The target is the DNA sulfur modification protein DndE.

Target sequence: MNTTLQTIDSIKLSEKQKQQLVRLKSKTGIENWNVLCRWALCMSLAEDSIPPVEEIPSDSNVEMSWKVFAGEYADVYLAVLREAYQKQSAHLEGVHFGDFLKLHLNRGISFSLSFPSYKCKGL

Starting nanobody, numbered sequentially along the chain: QLQLVESGGGLVQAGGSMRLSCAASGTILNSLMGWHRQAPGKQRELVAKIFLTVAKYDDSVKGRFTISRDNTKNTVYLQMNSLKVEDTAVYYCAATNPILGDPPYWGQGTQVTVSS

This is the structural model for those sequences.
């Protein structure tokens, strides 16, 4: 793994992910895309297993900069992602850091839809 | 809202060690936890913060202080080694939810006094 900058510029969701998050908004009452995405990301990063490698299109109209995604705690989110990437990258050949985020976000969104709605409230 | 109670402060000689504890009233699992300090006449400043497995430190305490957490006890610690007179301050535990981005909320603080 190259030790130079591991950074994320922006995140653009797939149309599938957009529709999944619309359902999450309804289930949770959470209105902000970035809050739902942060929650999803944290759920996936808490899982011990490595997310499946798959092609995730960037075909929706929902795009946010890293600053919007991570908010005031961007340094913390980036540090957690870098630590996870360092641990998992040996099993993810050809997956760049930005794609690594996308894999975890995708899995996290899917995890979020599996929870009962009362469990999602109180985030 | 979590309630936070700091303990472990007191008087210690320069070069000594001290461990602060912050007991939370509920789960800290997805909380960003931190220690801040306020010396007399100065503004409150960040000392250390921890989220999940990752800790970050102010440069003035790197290598001397260690933040850690025990999620089963809902407790955060600050191990302070090689203490200096300039570490004298009231130390505050802070918690926030970095997913929601709410402002942090605070304990009442514990005094740490380092004598030469």
């Amino acid at each position: 793994m190259n030790t130079t900058l591991q950074t994320i510029d922006s995140i653009k969701l797939s149309e599938k992910q957009k529709q999944q998050l619309v359902r999450l908004k309804s289930k949770t009452g959470i209105e902000n895309w970035n809050v739902l995405c942060r929650w999803a990301l944290c759920m996936s990063l808490a899982e011990d297993s490595i997310p499946p490698v798959e092609e995730i299109p960037s075909d929706s109209n929902v795009e946010m900069s890293w600053k919007v995604f991570a908010g005031e705690y961007a340094d913390v989110y980036l540090a957690v992602l870098r630590e996870a990437y360092q641990k998992q990258s040996a099993h993810l050949e050809g997956v760049h850091f930005g794609d690594f985020l996308k894999l975890h976000l995708n899995r996290g969104i899917s995890f979020s839809l599996s929870f009962p709605s009362y469990k999602c409230k109180g985030l | 809202q979590l309630q936070l109670v700091e303990s472990g402060g007191g008087l210690v000689q320069a070069g000594g060690s001290m461990r602060l504890s912050c007991a939370a009233s509920g789960t800290i699992l997805n909380s960003l936890m931190g220690w801040h300090r306020q010396a007399p006449g100065k503004q409150r400043e960040l000392v250390a913060k921890i989220f999940l497995t990752v800790a970050k430190y102010d440069d003035s305490v790197k290598g001397r202080f260690t933040i850690s957490r025990d999620n089963t006890k809902n407790t955060v610690y600050l191990q302070m080694n090689s203490l200096k007179v300039e570490d004298t301050a009231v130390y505050y535990c802070a918690a926030t939810n970095p997913i929601l981005g709410d402002p942090p909320y605070w304990g009442q603080g514990t005094q740490v006094t380092v004598s030469s």

Every structure and binding outcome described here is a computed prediction, and none has been measured.

## Mutant 1: A charge in CDR3

G101E replaces a binder glycine that only grazes the target's Arg38 and Tyr73. With this swap, the binder is predicted to hold DndE far more tightly, and the mutant becomes the parent for subsequent swaps.

Glu101 forms a salt bridge with target Arg38, rests against Tyr73 and hydrogen-bonds to the backbone of Glu72. These gains seem to outweigh repulsion from Glu72's nearby negative charge.

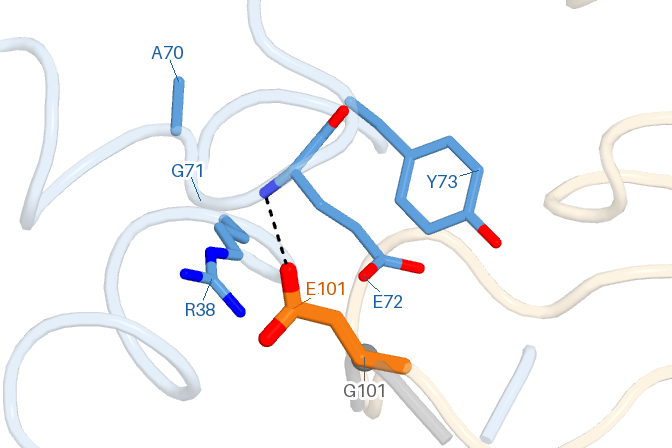
G101E beside target Arg38, Glu72 and Tyr73, with the old residue gray, the new one orange and the target's residues blue. Each close-up shows one of several predicted models, with close polar atoms joined by dashes; only those that persist from model to model count as bonds in the text.

## Mutant 2: All three loops

N30T changes a CDR1 residue that brushes target Cys42, and T53E changes a CDR2 residue hydrogen-bonded to target Glu83. I99R replaces a CDR3 isoleucine nestled among the target's Val35, Arg38, Trp39, Cys42 and Leu123. In predicted binding, the trio is neither a gain nor a loss, so the parent stays.

The binder docks differently, however. Thr30 meets target Cys42, Leu45 and Ala46, Glu53 pairs with target Arg38, and Arg99 pairs with target Glu47. The tie therefore doesn't show that arginine fits the isoleucine's original site.

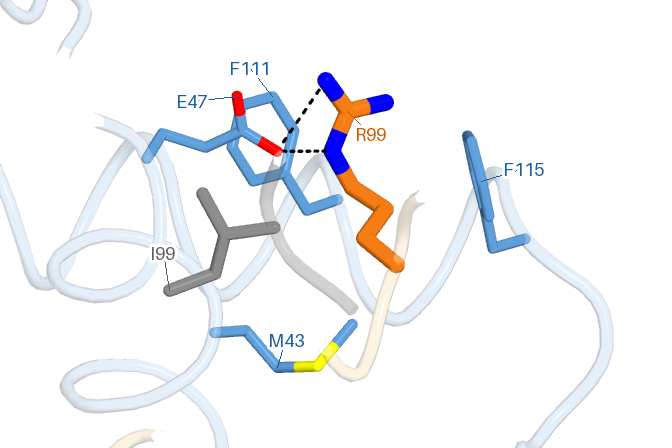
I99R near target Met43, Glu47, Phe111 and Phe115, with the old binder laid onto the new pose.

## Mutant 3: A charge in CDR1

L32E replaces a leucine lying against target Tyr73 and Val76. The swap severely undermines the modelled interaction and is dropped.

No reliable docking emerges. A likely reason is that glutamate would have to shed water to sit on this largely nonpolar patch.

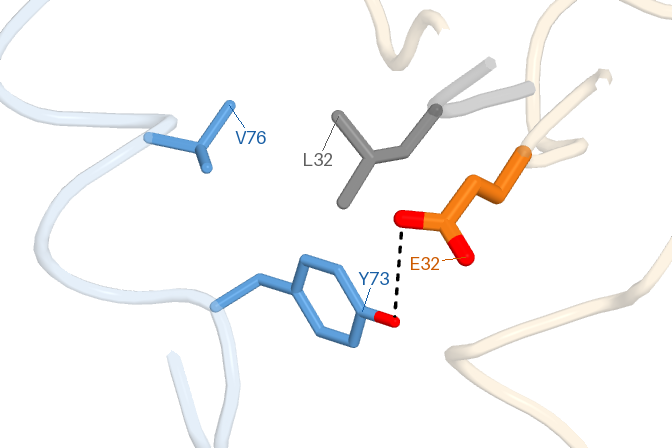
L32E with target Tyr73 and Val76.

## Mutant 4: Neighbors in CDR3

I99N puts a polar amide in the hydrophobic site around target Trp39, while L100W enlarges a residue touching target Leu123. Once both are made, the predicted interaction is much weaker, and the parent stays.

The binder's placement becomes uncertain. Lost hydrophobic packing, crowding by tryptophan or both could be responsible.

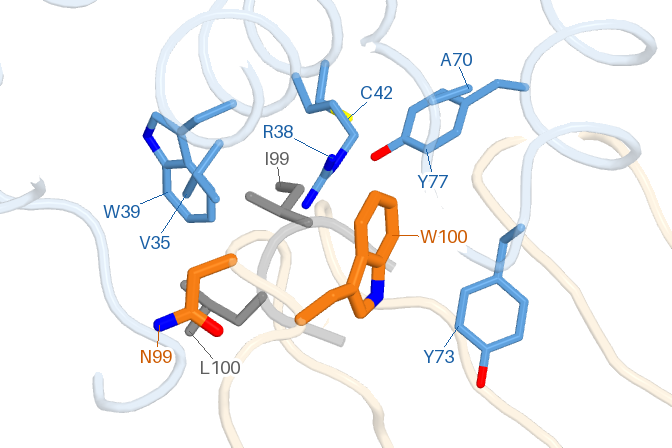
I99N and L100W with target Val35, Arg38, Trp39 and Cys42.

## Mutant 5: Positions 51, 97 and 99

F51L removes a CDR2 ring that sits on target Cys42, Val76 and Val80. N97V changes a residue skimming target Leu123, and I99N again replaces the isoleucine by target Trp39. This mutant is expected to be a far worse binder than the parent and is set aside.

There is no dependable pose to inspect. Suspicion falls on I99N, shared with mutant 4, but it is never tested alone.

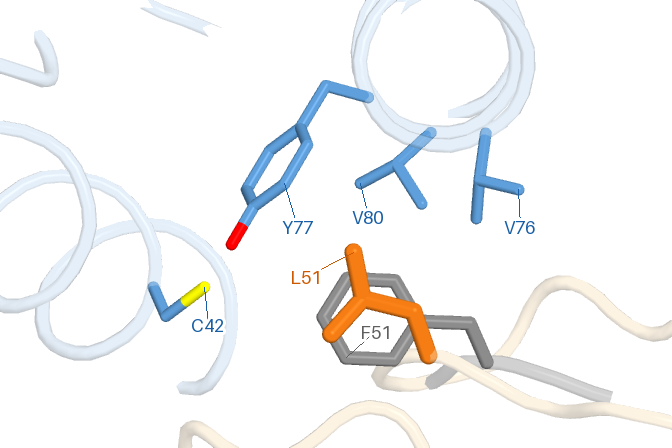
F51L with target Cys42, Val76, Tyr77 and Val80.

## Mutant 6: A hydroxyl and an acid

F51Y adds a hydroxyl to the same ring, and N97D puts a charge where asparagine skims target Leu123. In this mutant the computed interaction is weakened, so neither swap is kept.

The binder shifts. Tyr51 keeps target Val76 but loses Cys42 and Val80, while Asp97 only just reaches target Tyr118. Added polarity may be nudging the binder off its hydrophobic seat.

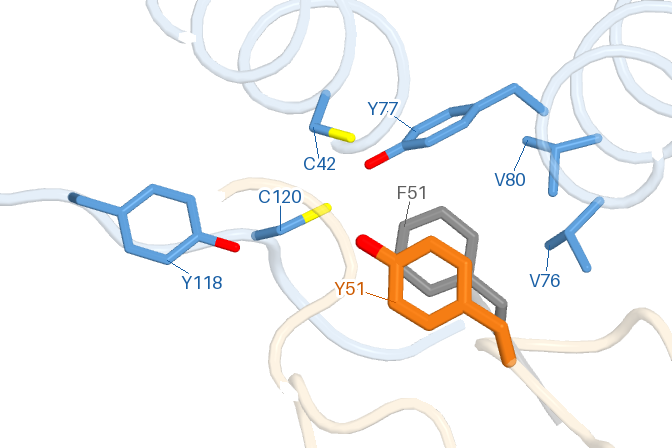
F51Y with target Cys42, Val76, Val80 and Tyr118.

## Mutant 7: Opposite charges

V54D replaces a CDR2 valine touching target Ala79, Val80 and Glu83. P98K replaces a CDR3 proline that leans on target Tyr73 and Tyr77, with a backbone hydrogen bond to the latter. With these swaps, the binder is predicted to bind far less tightly, and the parent stands.

No convincing complex forms in the model. Asp54 may repel target Glu83, and Lys98 may cost the loop its shape.

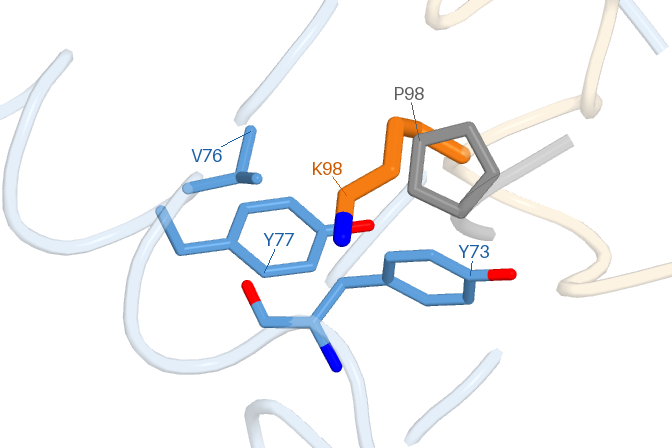
P98K by target Tyr73, Val76 and Tyr77, with the mutant laid onto the parent's pose.

## Mutant 8: Two serines

In CDR2, T53S trims the threonine bonded to target Glu83, and K56S shortens a lysine that hardly reaches target Ala79. In predicted binding, the pair is an improvement, and this becomes the parent.

Ser53 now only brushes target Glu83, and Ser56 has no consistent partner. The contacts don't explain the gain.

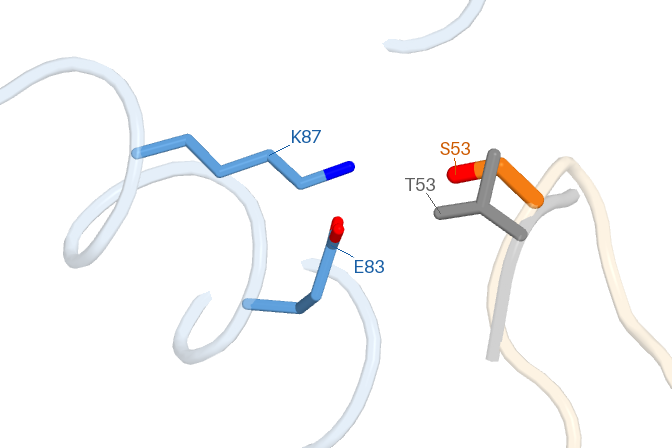
T53S with target Glu83 and Lys87.

## Mutant 9: Reversing a charge

E101R replaces the glutamate paired with target Arg38. The modelled strength of the interaction is essentially undisturbed, and the parent keeps Glu101.

Arg101 lies against target Tyr73 and the like-charged Arg38, and hydrogen-bonds to the backbone of Val68 and Phe69. Reach and hydrogen bonding may matter more here than the sign of the charge.

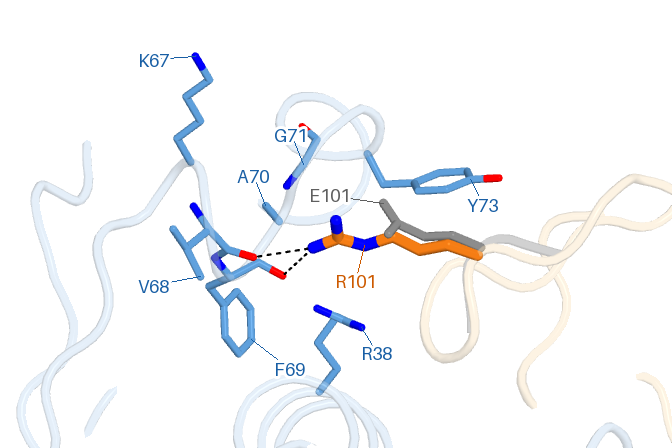
E101R with target Arg38, Val68, Phe69 and Tyr73.

## Mutant 10: Moving the proline

P98L and I99P move the proline from its place against target Tyr73 and Tyr77 into the site by Trp39, while E101V removes the partner of target Arg38. Once these are made, the predicted interaction is greatly weakened, and the swaps are discarded.

Leu98 still touches both tyrosines but lacks the backbone hydrogen bond. Pro99 loses target Cys42 and Leu123, and Val101 offers only packing. Each loss may contribute.

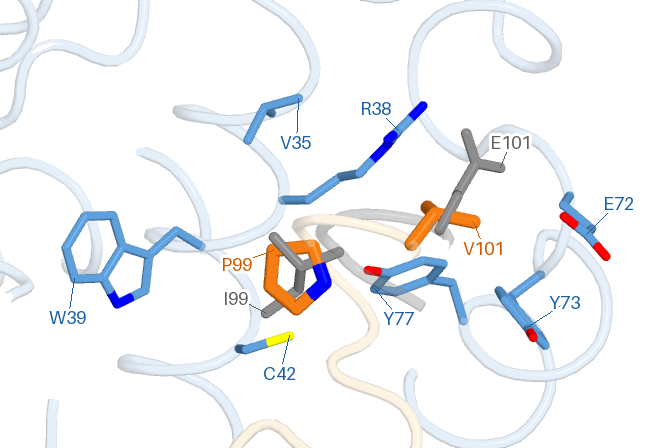
I99P and E101V with target Arg38, Trp39, Glu72 and Tyr73.

## Mutant 11: An isomer and a glycine

I99L moves a branch in the side chain against target Trp39, and E101G strips away the one paired with target Arg38. The mutant is computed to be a far worse binder, so the parent remains.

Its docking is unresolved. Undoing the first mutant's gain probably hurts, which obscures leucine's own effect.

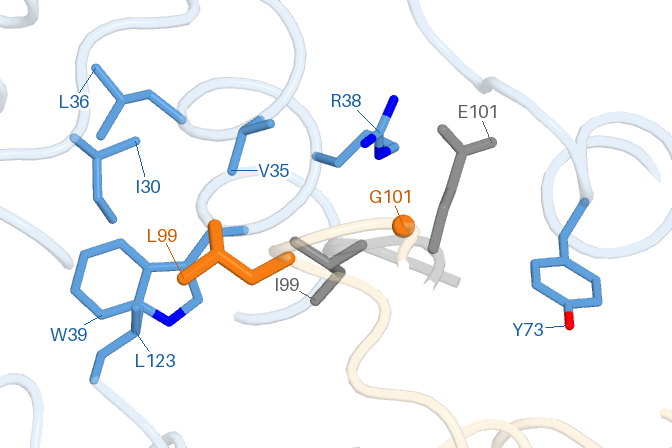
I99L and E101G with target Val35, Arg38, Trp39 and Tyr73.

## Mutant 12: An isomer and a lysine

I99L returns at the same site, now with S56K at a position that has no regular target contact. Here the predicted interaction is sharply weakened, and neither swap carries forward.

Again there is no trustworthy pose. Earlier parents docked with Lys56, so Leu99 is the likelier cause, suggesting that this site is sensitive to shape as well as hydrophobicity.

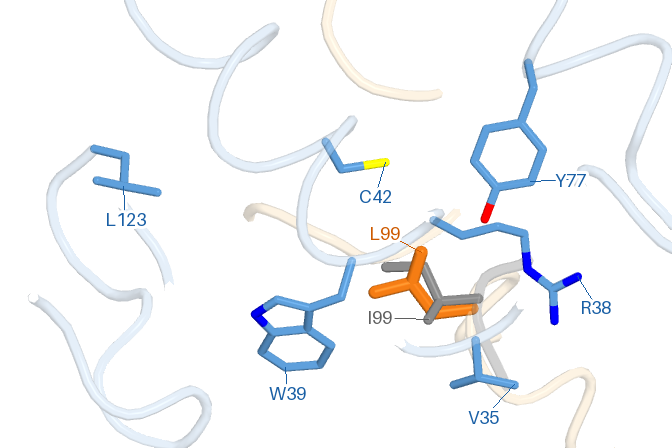
I99L with target Arg38, Trp39, Cys42 and Leu123.

## Mutant 13: Positions 30, 53 and 96

N30L replaces an asparagine that lightly touches target Trp39, Cys42 and Leu123. S53T restores threonine beside target Glu83, and T96V exchanges a hydroxyl for a methyl against target Tyr73. With all three, the binder is expected to bind more tightly, and it becomes the parent.

Leu30 settles against target Cys42, Met43 and Gly122, Thr53 regains its hydrogen bond, and Val96 stays on target Tyr73. Fuller hydrophobic packing plausibly helps, though no single swap can take the credit.

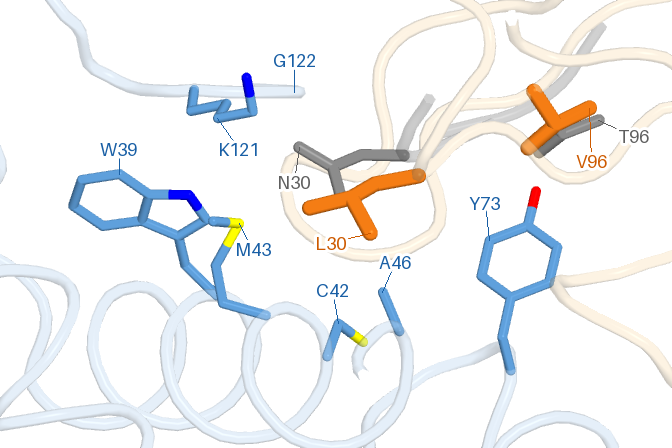
N30L and T96V with target Cys42, Met43, Tyr73 and Gly122.

## Mutant 14: Three rings

F51Y alters the ring on target Cys42, Val76 and Val80, while N97P and L100F change residues beside target Leu123. In modelled binding this is a large step backward, and the parent is retained.

Tyr51 keeps its packing and hydrogen-bonds to the backbone of target Cys42. Pro97 rests on target Leu123, which Phe100 scarcely reaches. The cost may also lie elsewhere: binder Leu30 loses target Cys42, and binder Pro98 loses both target Tyr73 and its hydrogen bond to Tyr77.

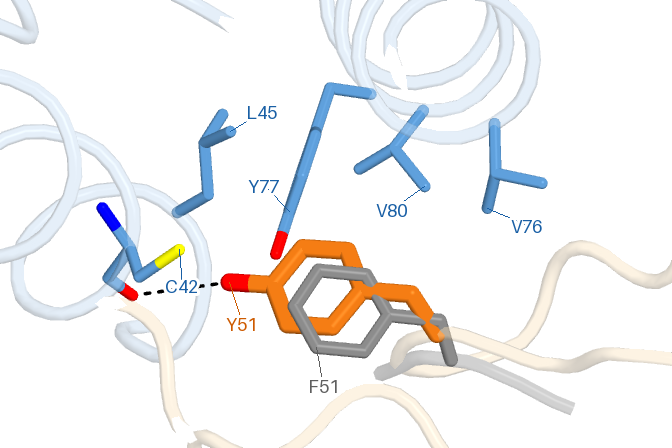
F51Y with target Cys42, Val76, Tyr77 and Val80.

## Mutant 15: One shorter, one longer

L30V shortens the leucine on target Cys42, Met43 and Gly122, and N97Q lengthens the amide near target Leu123. Together they badly undermine the predicted interaction and are not kept.

Val30 retains only target Cys42, Gln97 finds no lasting partner, and binder Ile99 loses target Leu123. Thinner packing here may explain the drop, despite some new contacts elsewhere.

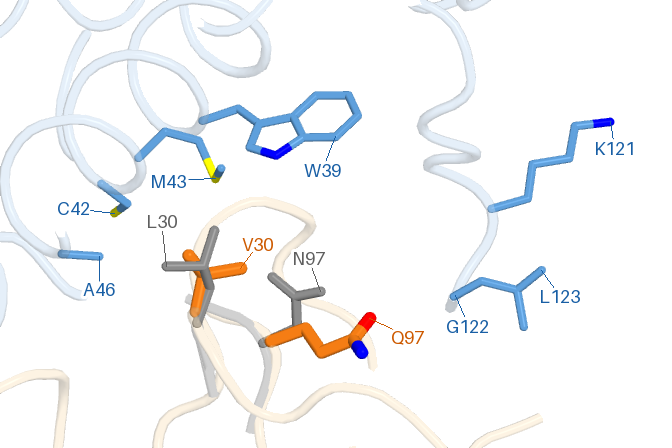
L30V and N97Q with target Cys42, Met43, Gly122 and Leu123.

## Mutant 16: Small polar side chains

L30T and F51S replace two hydrophobic residues that meet target Cys42, and N97T changes the asparagine near target Leu123. Once they are made, the computed interaction is far weaker, and the parent stays.

The binder has no well-defined placement. Small hydroxyl-bearing side chains probably can't cover the surface that leucine and phenylalanine did.

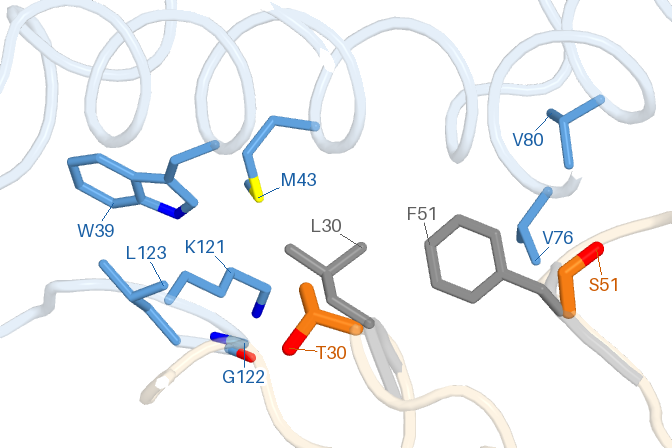
L30T and F51S by target Trp39, Met43, Val76 and Val80, with the mutant laid onto the parent's pose.

## What DndE wants from a binder

The best design overall is mutant 13, which carries N30L, K56S, T96V and G101E and is predicted to bind far better than the start.

Final sequence: QLQLVESGGGLVQAGGSMRLSCAASGTILLSLMGWHRQAPGKQRELVAKIFLTVASYDDSVKGRFTISRDNTKNTVYLQMNSLKVEDTAVYYCAAVNPILEDPPYWGQGTQVTVSS

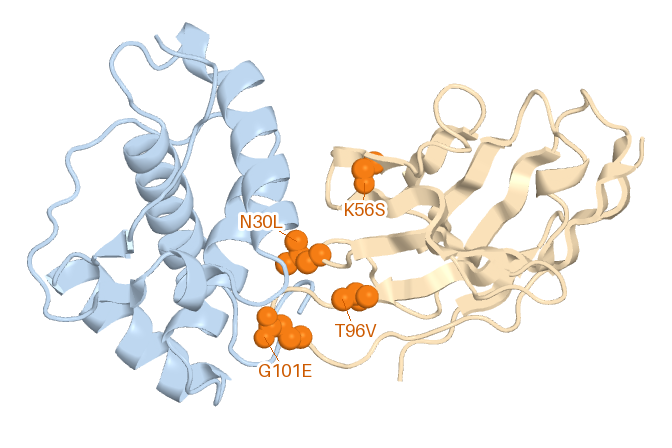
The final complex, with the target pale blue, the binder pale orange and side chains that differ from the start as orange spheres.

The predictions favor a closely fitted hydrophobic center. Binder Ile99 sits among target Val35, Arg38, Trp39, Cys42 and Leu123, and binder Phe51 covers target Cys42, Val76 and Val80. The binder's Leu32, Val96 and Pro98 gather on target Tyr73, while its Leu30 and Val54 extend the packing to target Met43 and Ala79, respectively. Backbone hydrogen bonds tie CDR3 to target Arg38 and Tyr77.

Around that center, the predictions favor a long, hydrogen-bonding side chain at binder position 101, where glutamate and arginine do about equally well. A small hydroxyl-bearing residue suits position 53, facing target Glu83.

They argue most directly against glutamate at binder position 32 and glycine at 101. Combined swaps suggest also avoiding a shorter replacement for Leu30, an acid at 54, a bulky aromatic at 100 and, in this pose, changes to Phe51, Pro98 or Ile99, even one as modest as isoleucine to leucine.